# Fitting a minibinder to an aromatic surface of sulfatase modifying factor 1

How does a small helical protein cover exposed aromatic rings while accommodating the polar groups between them? This site on sulfatase modifying factor 1 from ray-finned fish (Actinopterygii) poses that problem with a helix and neighboring loops rich in tryptophan. All structures here are predicted, and each binding verdict is computed from their interfaces rather than measured.

Target sequence: GGLENGAAGGFVEGVAAAPWWSPVKGADWRHPEGPDSTIEHRMNHPVLHVSWSDAQAYCHWAKRRLPTEAEWELACRGGLQDRLYPWGNKLMPRGQHYANLWQGDFPNHNTAEDGYANTSPVMSFPVNGFGLYDMVGNAWEWTADWWNVHHTTEDKYNPKGPETGTDRVKKGGSYMCHKSYCYRYRCAARSQNTPDSSASNLGFRCAADADS

Starting 68-residue minibinder: MSKEEEVKELREEAKEAAKDYGFSEEQVKRLDQFIDILKEMGDISPGFTRKILYLPIYHLVQENKAKQ

In silico complex, binder last:
Amino acid sequence: GGLENGAAGGFVEGVAAAPWWSPVKGADWRHPEGPDSTIEHRMNHPVLHVSWSDAQAYCHWAKRRLPTEAEWELACRGGLQDRLYPWGNKLMPRGQHYANLWQGDFPNHNTAEDGYANTSPVMSFPVNGFGLYDMVGNAWEWTADWWNVHHTTEDKYNPKGPETGTDRVKKGGSYMCHKSYCYRYRCAARSQNTPDSSASNLGFRCAADADS
Amino acid sequence: MSKEEEVKELREEAKEAAKDYGFSEEQVKRLDQFIDILKEMGDISPGFTRKILYLPIYHLVQENKAKQ
Repeated sequence: GGLENGAAGGFVEGVAAAPWWSPVKGADWRHPEGPDSTIEHRMNHPVLHVSWSDAQAYCHWAKRRLPTEAEWELACRGGLQDRLYPWGNKLMPRGQHYANLWQGDFPNHNTAEDGYANTSPVMSFPVNGFGLYDMVGNAWEWTADWWNVHHTTEDKYNPKGPETGTDRVKKGGSYMCHKSYCYRYRCAARSQNTPDSSASNLGFRCAADADS
Repeated sequence: MSKEEEVKELREEAKEAAKDYGFSEEQVKRLDQFIDILKEMGDISPGFTRKILYLPIYHLVQENKAKQ
């Protein structure tokens, strides 16, 4: 399981929400980025500035769950084996951008050669072999796993990660990733944040079991 | 503000959203269920929880648009 609804195209690709990880005066559900913003302005961008706990509550409410790291990575690979990216080993096949990443002088100037200086609307780049969009770049994505710097070799069937931890695993990289600073926009790469933290380049998608 | 008061404010905001977007009784119950989940998880932080409602509200708005 874990590949179905992993596209979560109806939610993740279609949802845009104001990135709030700290209080902003006048922000509420109608004006998520403050009094002059609207929920409708961000409808087609990834949901950002959500904590792991927020993401888990939403997925649960929607009759889903967060994907495990293993499920996320399998979905990212899209049927390919041992490839760096969801589409293969070339970052820019035939010179084309397949993901929203940073170009130019990080962190001073994003030349936005891929078309976007910040997040892009979901589904702006090609799907992978499983029909999933944006598995690398654009926004980091929370997974269900606790972070452990040393993977065990004993969890070989549908791994669930460590039983405890202080940080949760995130995957995929974001628009702020550039080879000179963040080479974590590969399917196998991983990073972490505390579950009560959030960031302007960190979102999520939900998953469901195949036969639910 | 206490967790109980934060929950009360969230439920009032959900009622306002229901009026603004014309949510059905079933959709209002689903918003209340989201708030119940947050309460059970202990995740209601003063000052931040009011923004969290946009996730389920946006979801329900999208459901309604898909029916059109």

Initially, binder helix 1 lies against target Trp29, helix 2 follows the target helix bearing Ala57, Tyr58 and Trp61, and helix 3 spans that helix and the loops. Each variant is compared with the current lead, the best design so far.

## R30F/Y58I

R30F/Y58I is predicted to strongly disfavor binding. In the starting design, binder Arg30 rests against target Trp61 and hydrogen-bonds to it through the backbone, while binder Tyr58 contacts target Ile39 and Met43. The variant cannot be placed reliably, and the effects of its mutations cannot be separated.

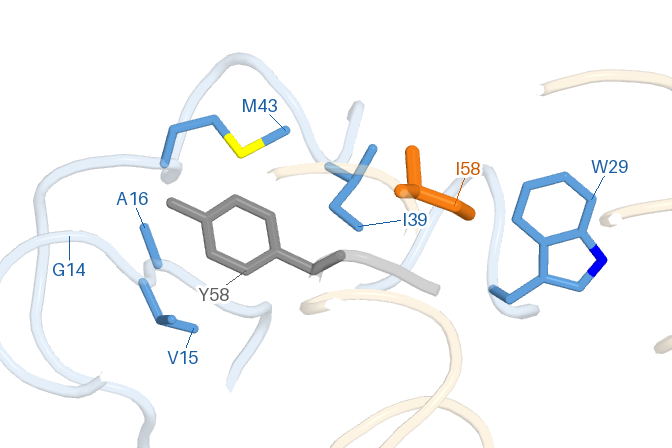
Y58I laid onto the earlier pose near target Trp29, Ile39 and Met43, with the old side chain gray, the new one orange and target residues blue. Here and below, any dashes link polar atoms that lie close in one sampled model; the description keeps to bonds found in a majority of the models.

## D43I/H59M

With D43I/H59M, the variant is expected to outperform the current lead. Binder Ile43 packs against target Ser53, where aspartate made a hydrogen bond. Binder Met59 keeps histidine's contacts with target Tyr58 and Trp61 but gives up its hydrogen bond to that tyrosine.

The pose also shifts. Binder Pro56 reaches target Tyr58, binder Phe48 leaves target Pro23, and binder Tyr58 trades target Met43 for Trp20 and a hydrogen bond to Asn44. Removing a charge near target Asp54 may help, though this comparison isolates neither mutation. Both carry forward.

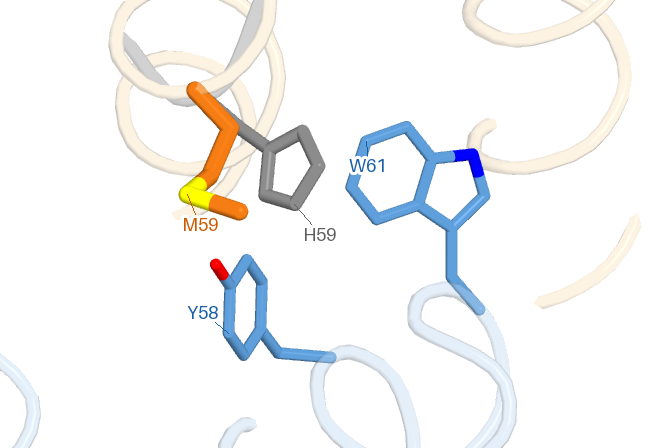
H59M beside target Tyr58 and Trp61, with the old binder laid onto the new pose.

## I57A/K65Y

For I57A/K65Y, the computed verdict is strongly unfavorable. Neither binder Ile57 nor Lys65 consistently touches the target in the current lead, so direct contacts do not explain why the variant lacks a dependable pose.

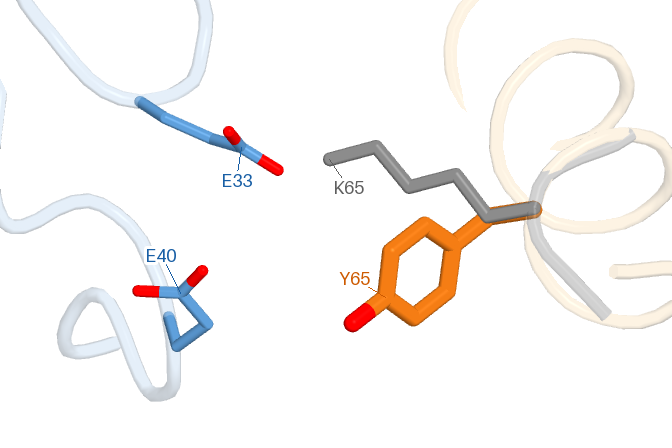
K65Y laid onto the earlier pose, with target Glu33 and Glu40.

## I52H

Under I52H, predicted binding deteriorates sharply. Binder Ile52 in helix 3 sits against target Asp54, and with histidine no convincing complex emerges. A flat, polar ring may fit poorly into space suited to a branched hydrocarbon, even with an acid nearby.

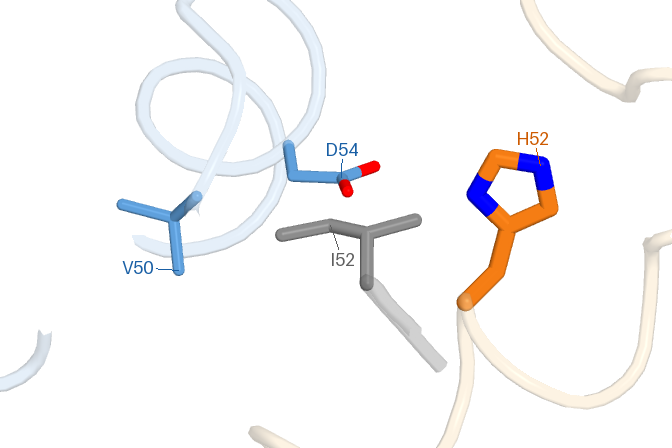
I52H beside target Val50 and Asp54.

## M41R/Y58S

According to the prediction, M41R/Y58S makes the binder much worse at holding the target. Binder Met41 covers target Ser53, Gln56 and Ala57, while binder Tyr58 lies on target Ala18, Pro19 and Trp20 and hydrogen-bonds to Asn44. The variant's placement is uncertain, and the added charge, the missing ring or both could be responsible.

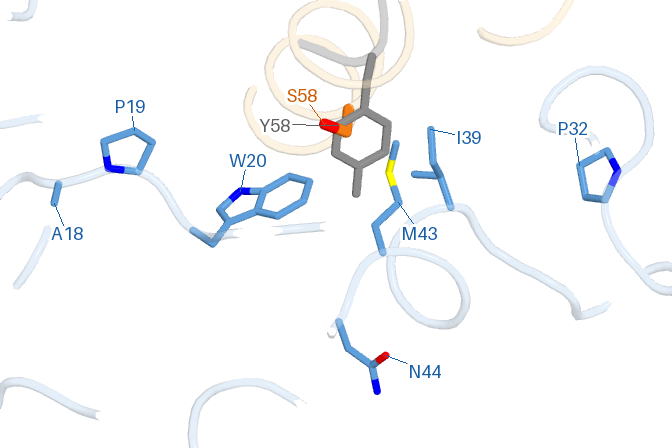
Y58S among target residues including Ala18, Pro19, Trp20 and Asn44.

## I57V

In the model, I57V in helix 3 strongly disfavors binding. Binder Ile57 has no persistent target contact, yet shortening it by a carbon leaves no reliable pose. It may support the binder's own helical packing, an inference that also fits I57A/K65Y.

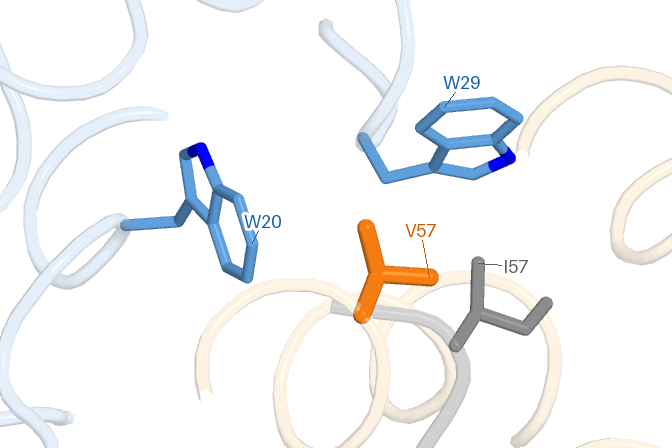
I57V with target Trp20 and Trp29.

## T49N

With T49N in place, the variant is predicted to bind better than the current lead. Binder Thr49, in the loop before helix 3, has no regular partner on the target, whereas asparagine hydrogen-bonds to the backbone of target His49. Its amide plausibly reaches farther than threonine's hydroxyl. The current lead becomes D43I/T49N/H59M.

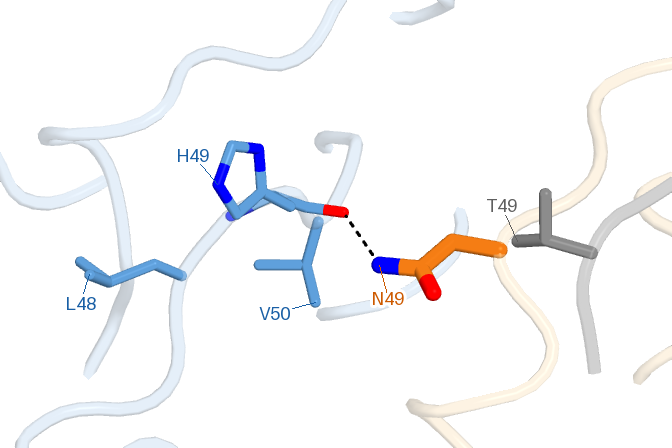
T49N beside target Leu48, His49 and Val50.

## I37V

The modelled verdict on I37V is unfavorable. Binder Ile37 in helix 2 touches target Ala57, His60 and Trp61. Valine keeps Ala57 and His60 but loses the tryptophan, suggesting that it is too short to span this patch.

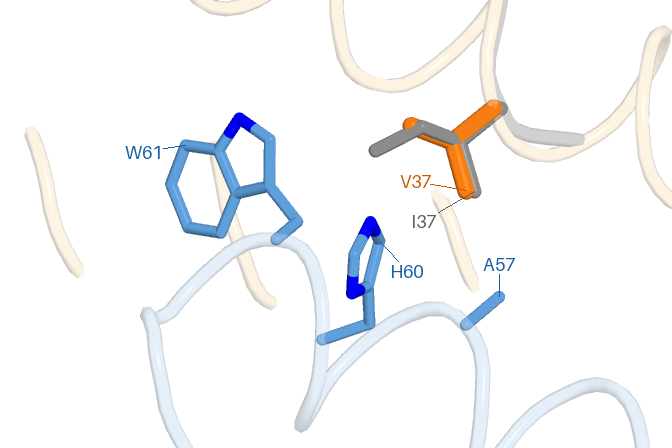
I37V facing target Ala57, His60 and Trp61.

## L38F

With L38F, computed binding falls far below that of the current lead. Binder Leu38 only grazes target Ala57, while phenylalanine packs against both Asp54 and Ala57. However, binder Phe34 and Ile37 lose target Ala57, and binder Leu55 loses target Phe204. The larger ring seems to gain its contacts by displacing its neighbors.

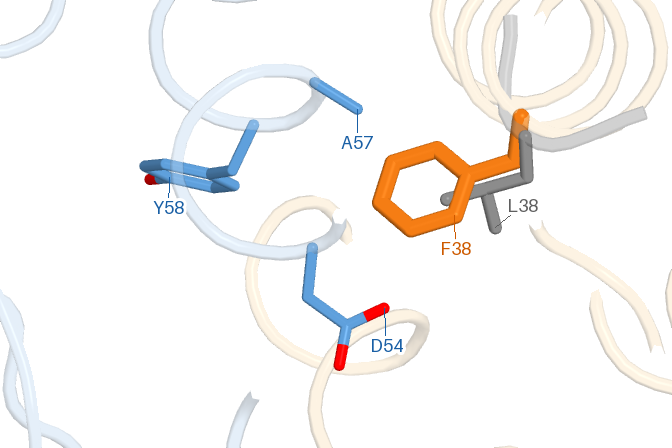
L38F near target Asp54, Ala57 and Tyr58.

## F34V

F34V is predicted to leave the binder far less able to hold the target. Binder Phe34 in helix 2 spreads across target Ala57, Tyr58 and Trp61. The variant has no trustworthy pose, probably because valine cannot replace that broad aromatic surface.

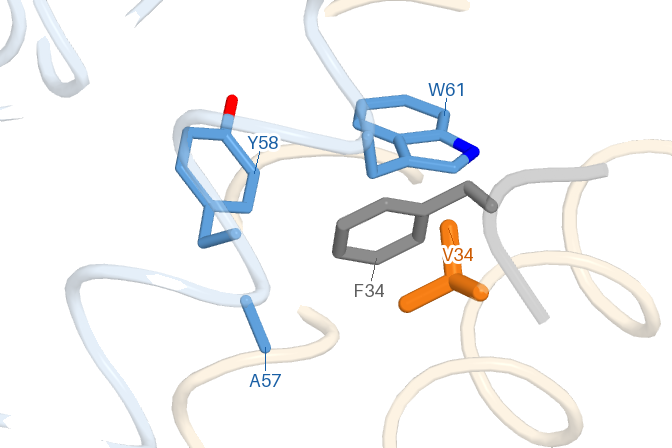
F34V facing target Ala57, Tyr58 and Trp61.

## N49S

N49S in the binder loop is expected to disfavor binding. The hydrogen bond from binder Asn49 to the backbone of target His49 disappears, and serine finds no lasting replacement. As with threonine, a short hydroxyl side chain appears to lack the reach.

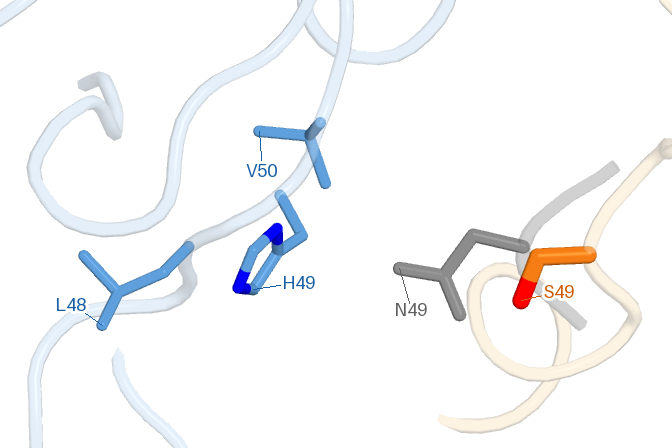
N49S beside target Leu48, His49 and Val50.

## L55D

Against L55D, the current lead remains by far the better predicted binder. Binder Leu55 nestles among target Val47, Tyr58 and Phe204, and the aspartate variant cannot be docked with confidence. Burying a carboxylate there would likely cost its hydration without supplying a countercharge.

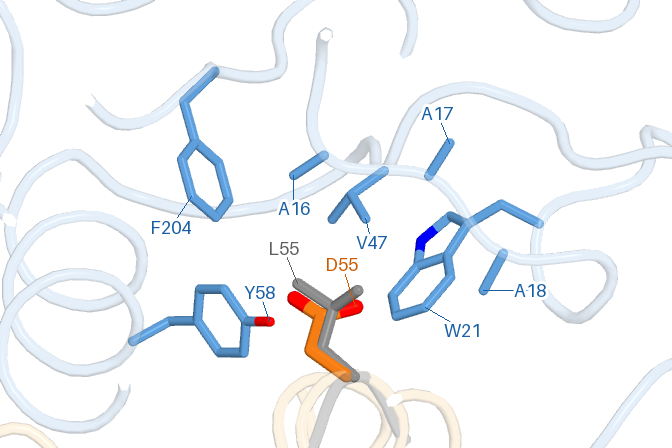
L55D laid onto the earlier pose near target Trp21, Val47, Tyr58 and Phe204.

## R30N/I37V

For R30N/I37V, the predicted verdict is strongly unfavorable. Binder Asn30 preserves the backbone hydrogen bond to target Trp61. Binder Val37 keeps target Ala57 and Trp61 but loses His60, and binder Phe34 slips off target Ala57. Because I37V alone costs less against the same lead, R30N probably adds to the damage, at least in this pairing.

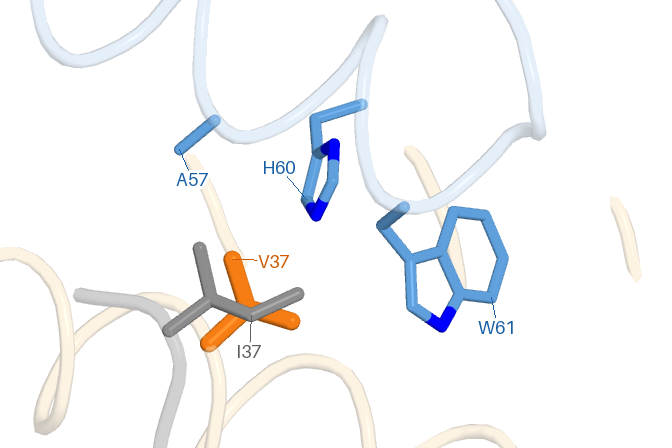
I37V with target Ala57, His60 and Trp61.

## Y58W

With Y58W, modelled binding holds about steady. Binder Trp58 retains tyrosine's packing against target Ala18, Pro19, Trp20 and Asn44 and adds Ile39, but lacks the hydrogen bond to Asn44. The extra surface may offset the lost bond. The current lead keeps tyrosine.

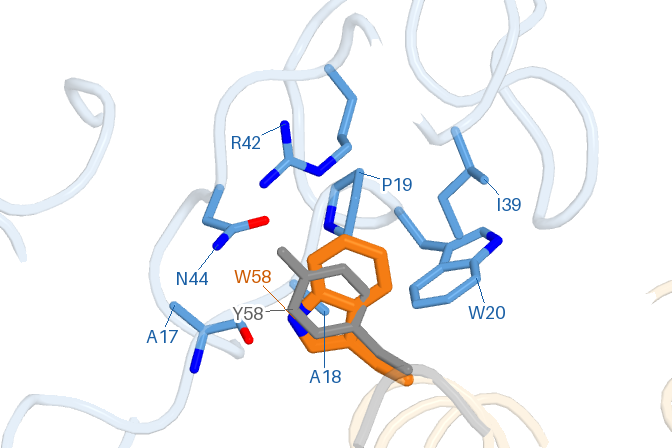
Y58W among target Ala18, Pro19, Trp20, Ile39 and Asn44.

## Y58P

According to the prediction, Y58P greatly weakens the binder's hold. It removes the binder ring that lies along target Ala18, Pro19, Trp20 and Asn44, and no well-defined pose remains. Proline also lacks a backbone NH and may distort helix 3.

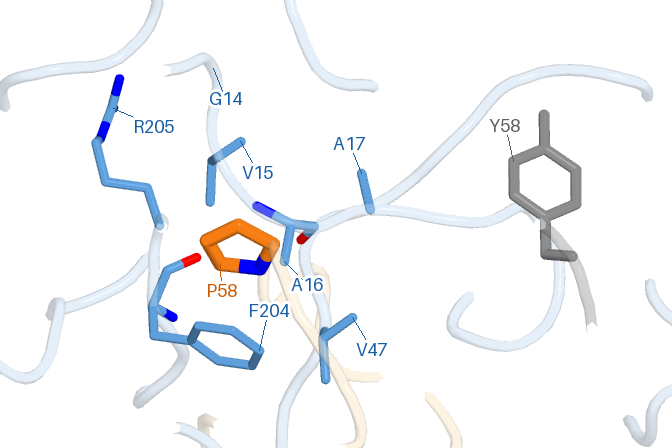
Y58P laid onto the earlier pose, with target Ala16, Ala17, Val47 and Phe204.

## M59H

M59H in helix 3 is predicted to favor binding. In the current lead, binder Met59 touches only target Trp61, whereas histidine also packs against target Tyr58 and hydrogen-bonds to it. Elsewhere, binder Lys51 gains target Trp29 as binder Ala17 and Tyr21 leave it. Target Arg30 loses its salt bridge with binder Glu16 and lies near the like-charged binder Arg50.

Histidine's polar ring apparently outweighs these costs, and this return to the starting residue is kept. It hints that D43I drove the earlier paired gain, although that mutation is never tested alone.

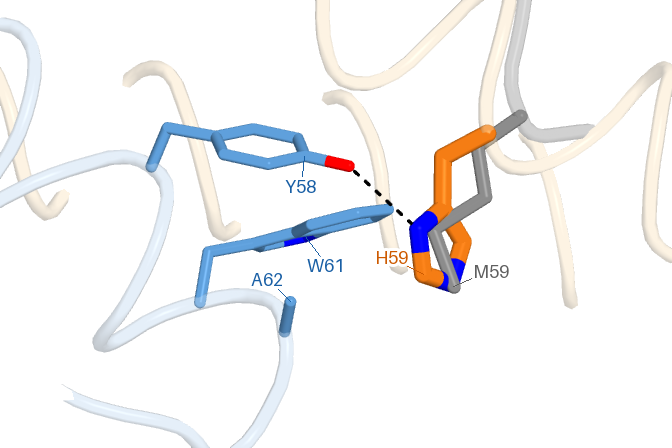
M59H beside target Tyr58, Trp61 and Ala62.

## The final design

The best design overall differs from the start by D43I/T49N. It ranks far above the start in predicted binding, and its interface is modelled with confidence.

Final sequence: MSKEEEVKELREEAKEAAKDYGFSEEQVKRLDQFIDILKEMGIISPGFNRKILYLPIYHLVQENKAKQ

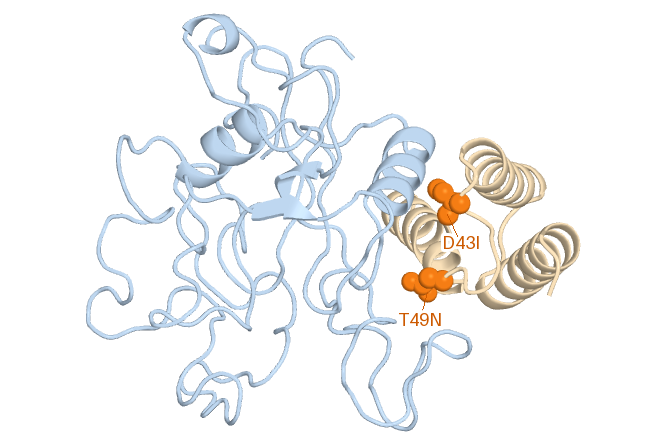
The final complex, with the target pale blue, the binder pale orange and the side chains changed by D43I/T49N as orange spheres.

## What this target wants

Along the target helix, the predictions favor closely fitted hydrophobic side chains. Binder Phe34 and Ile37 cover target Ala57 and Trp61, and binder Met41 and Ile43 cover target Ser53. On binder helix 3, they favor aliphatic Ile52 and Leu55 and a large aromatic, tyrosine or tryptophan, at position 58 against the target loops.

The preferred polar groups have specific partners: binder Asn49 reaches the backbone of target His49, and binder His59 bonds to target Tyr58.

In the binder, the predictions argue against shrinking positions 34 or 37, crowding 38 with phenylalanine, and placing histidine at 52, an acid at 55 or proline at 58. They also favor keeping Ile57 despite its lack of steady target contact and, on the weaker evidence of paired mutations, Arg30 and Met41.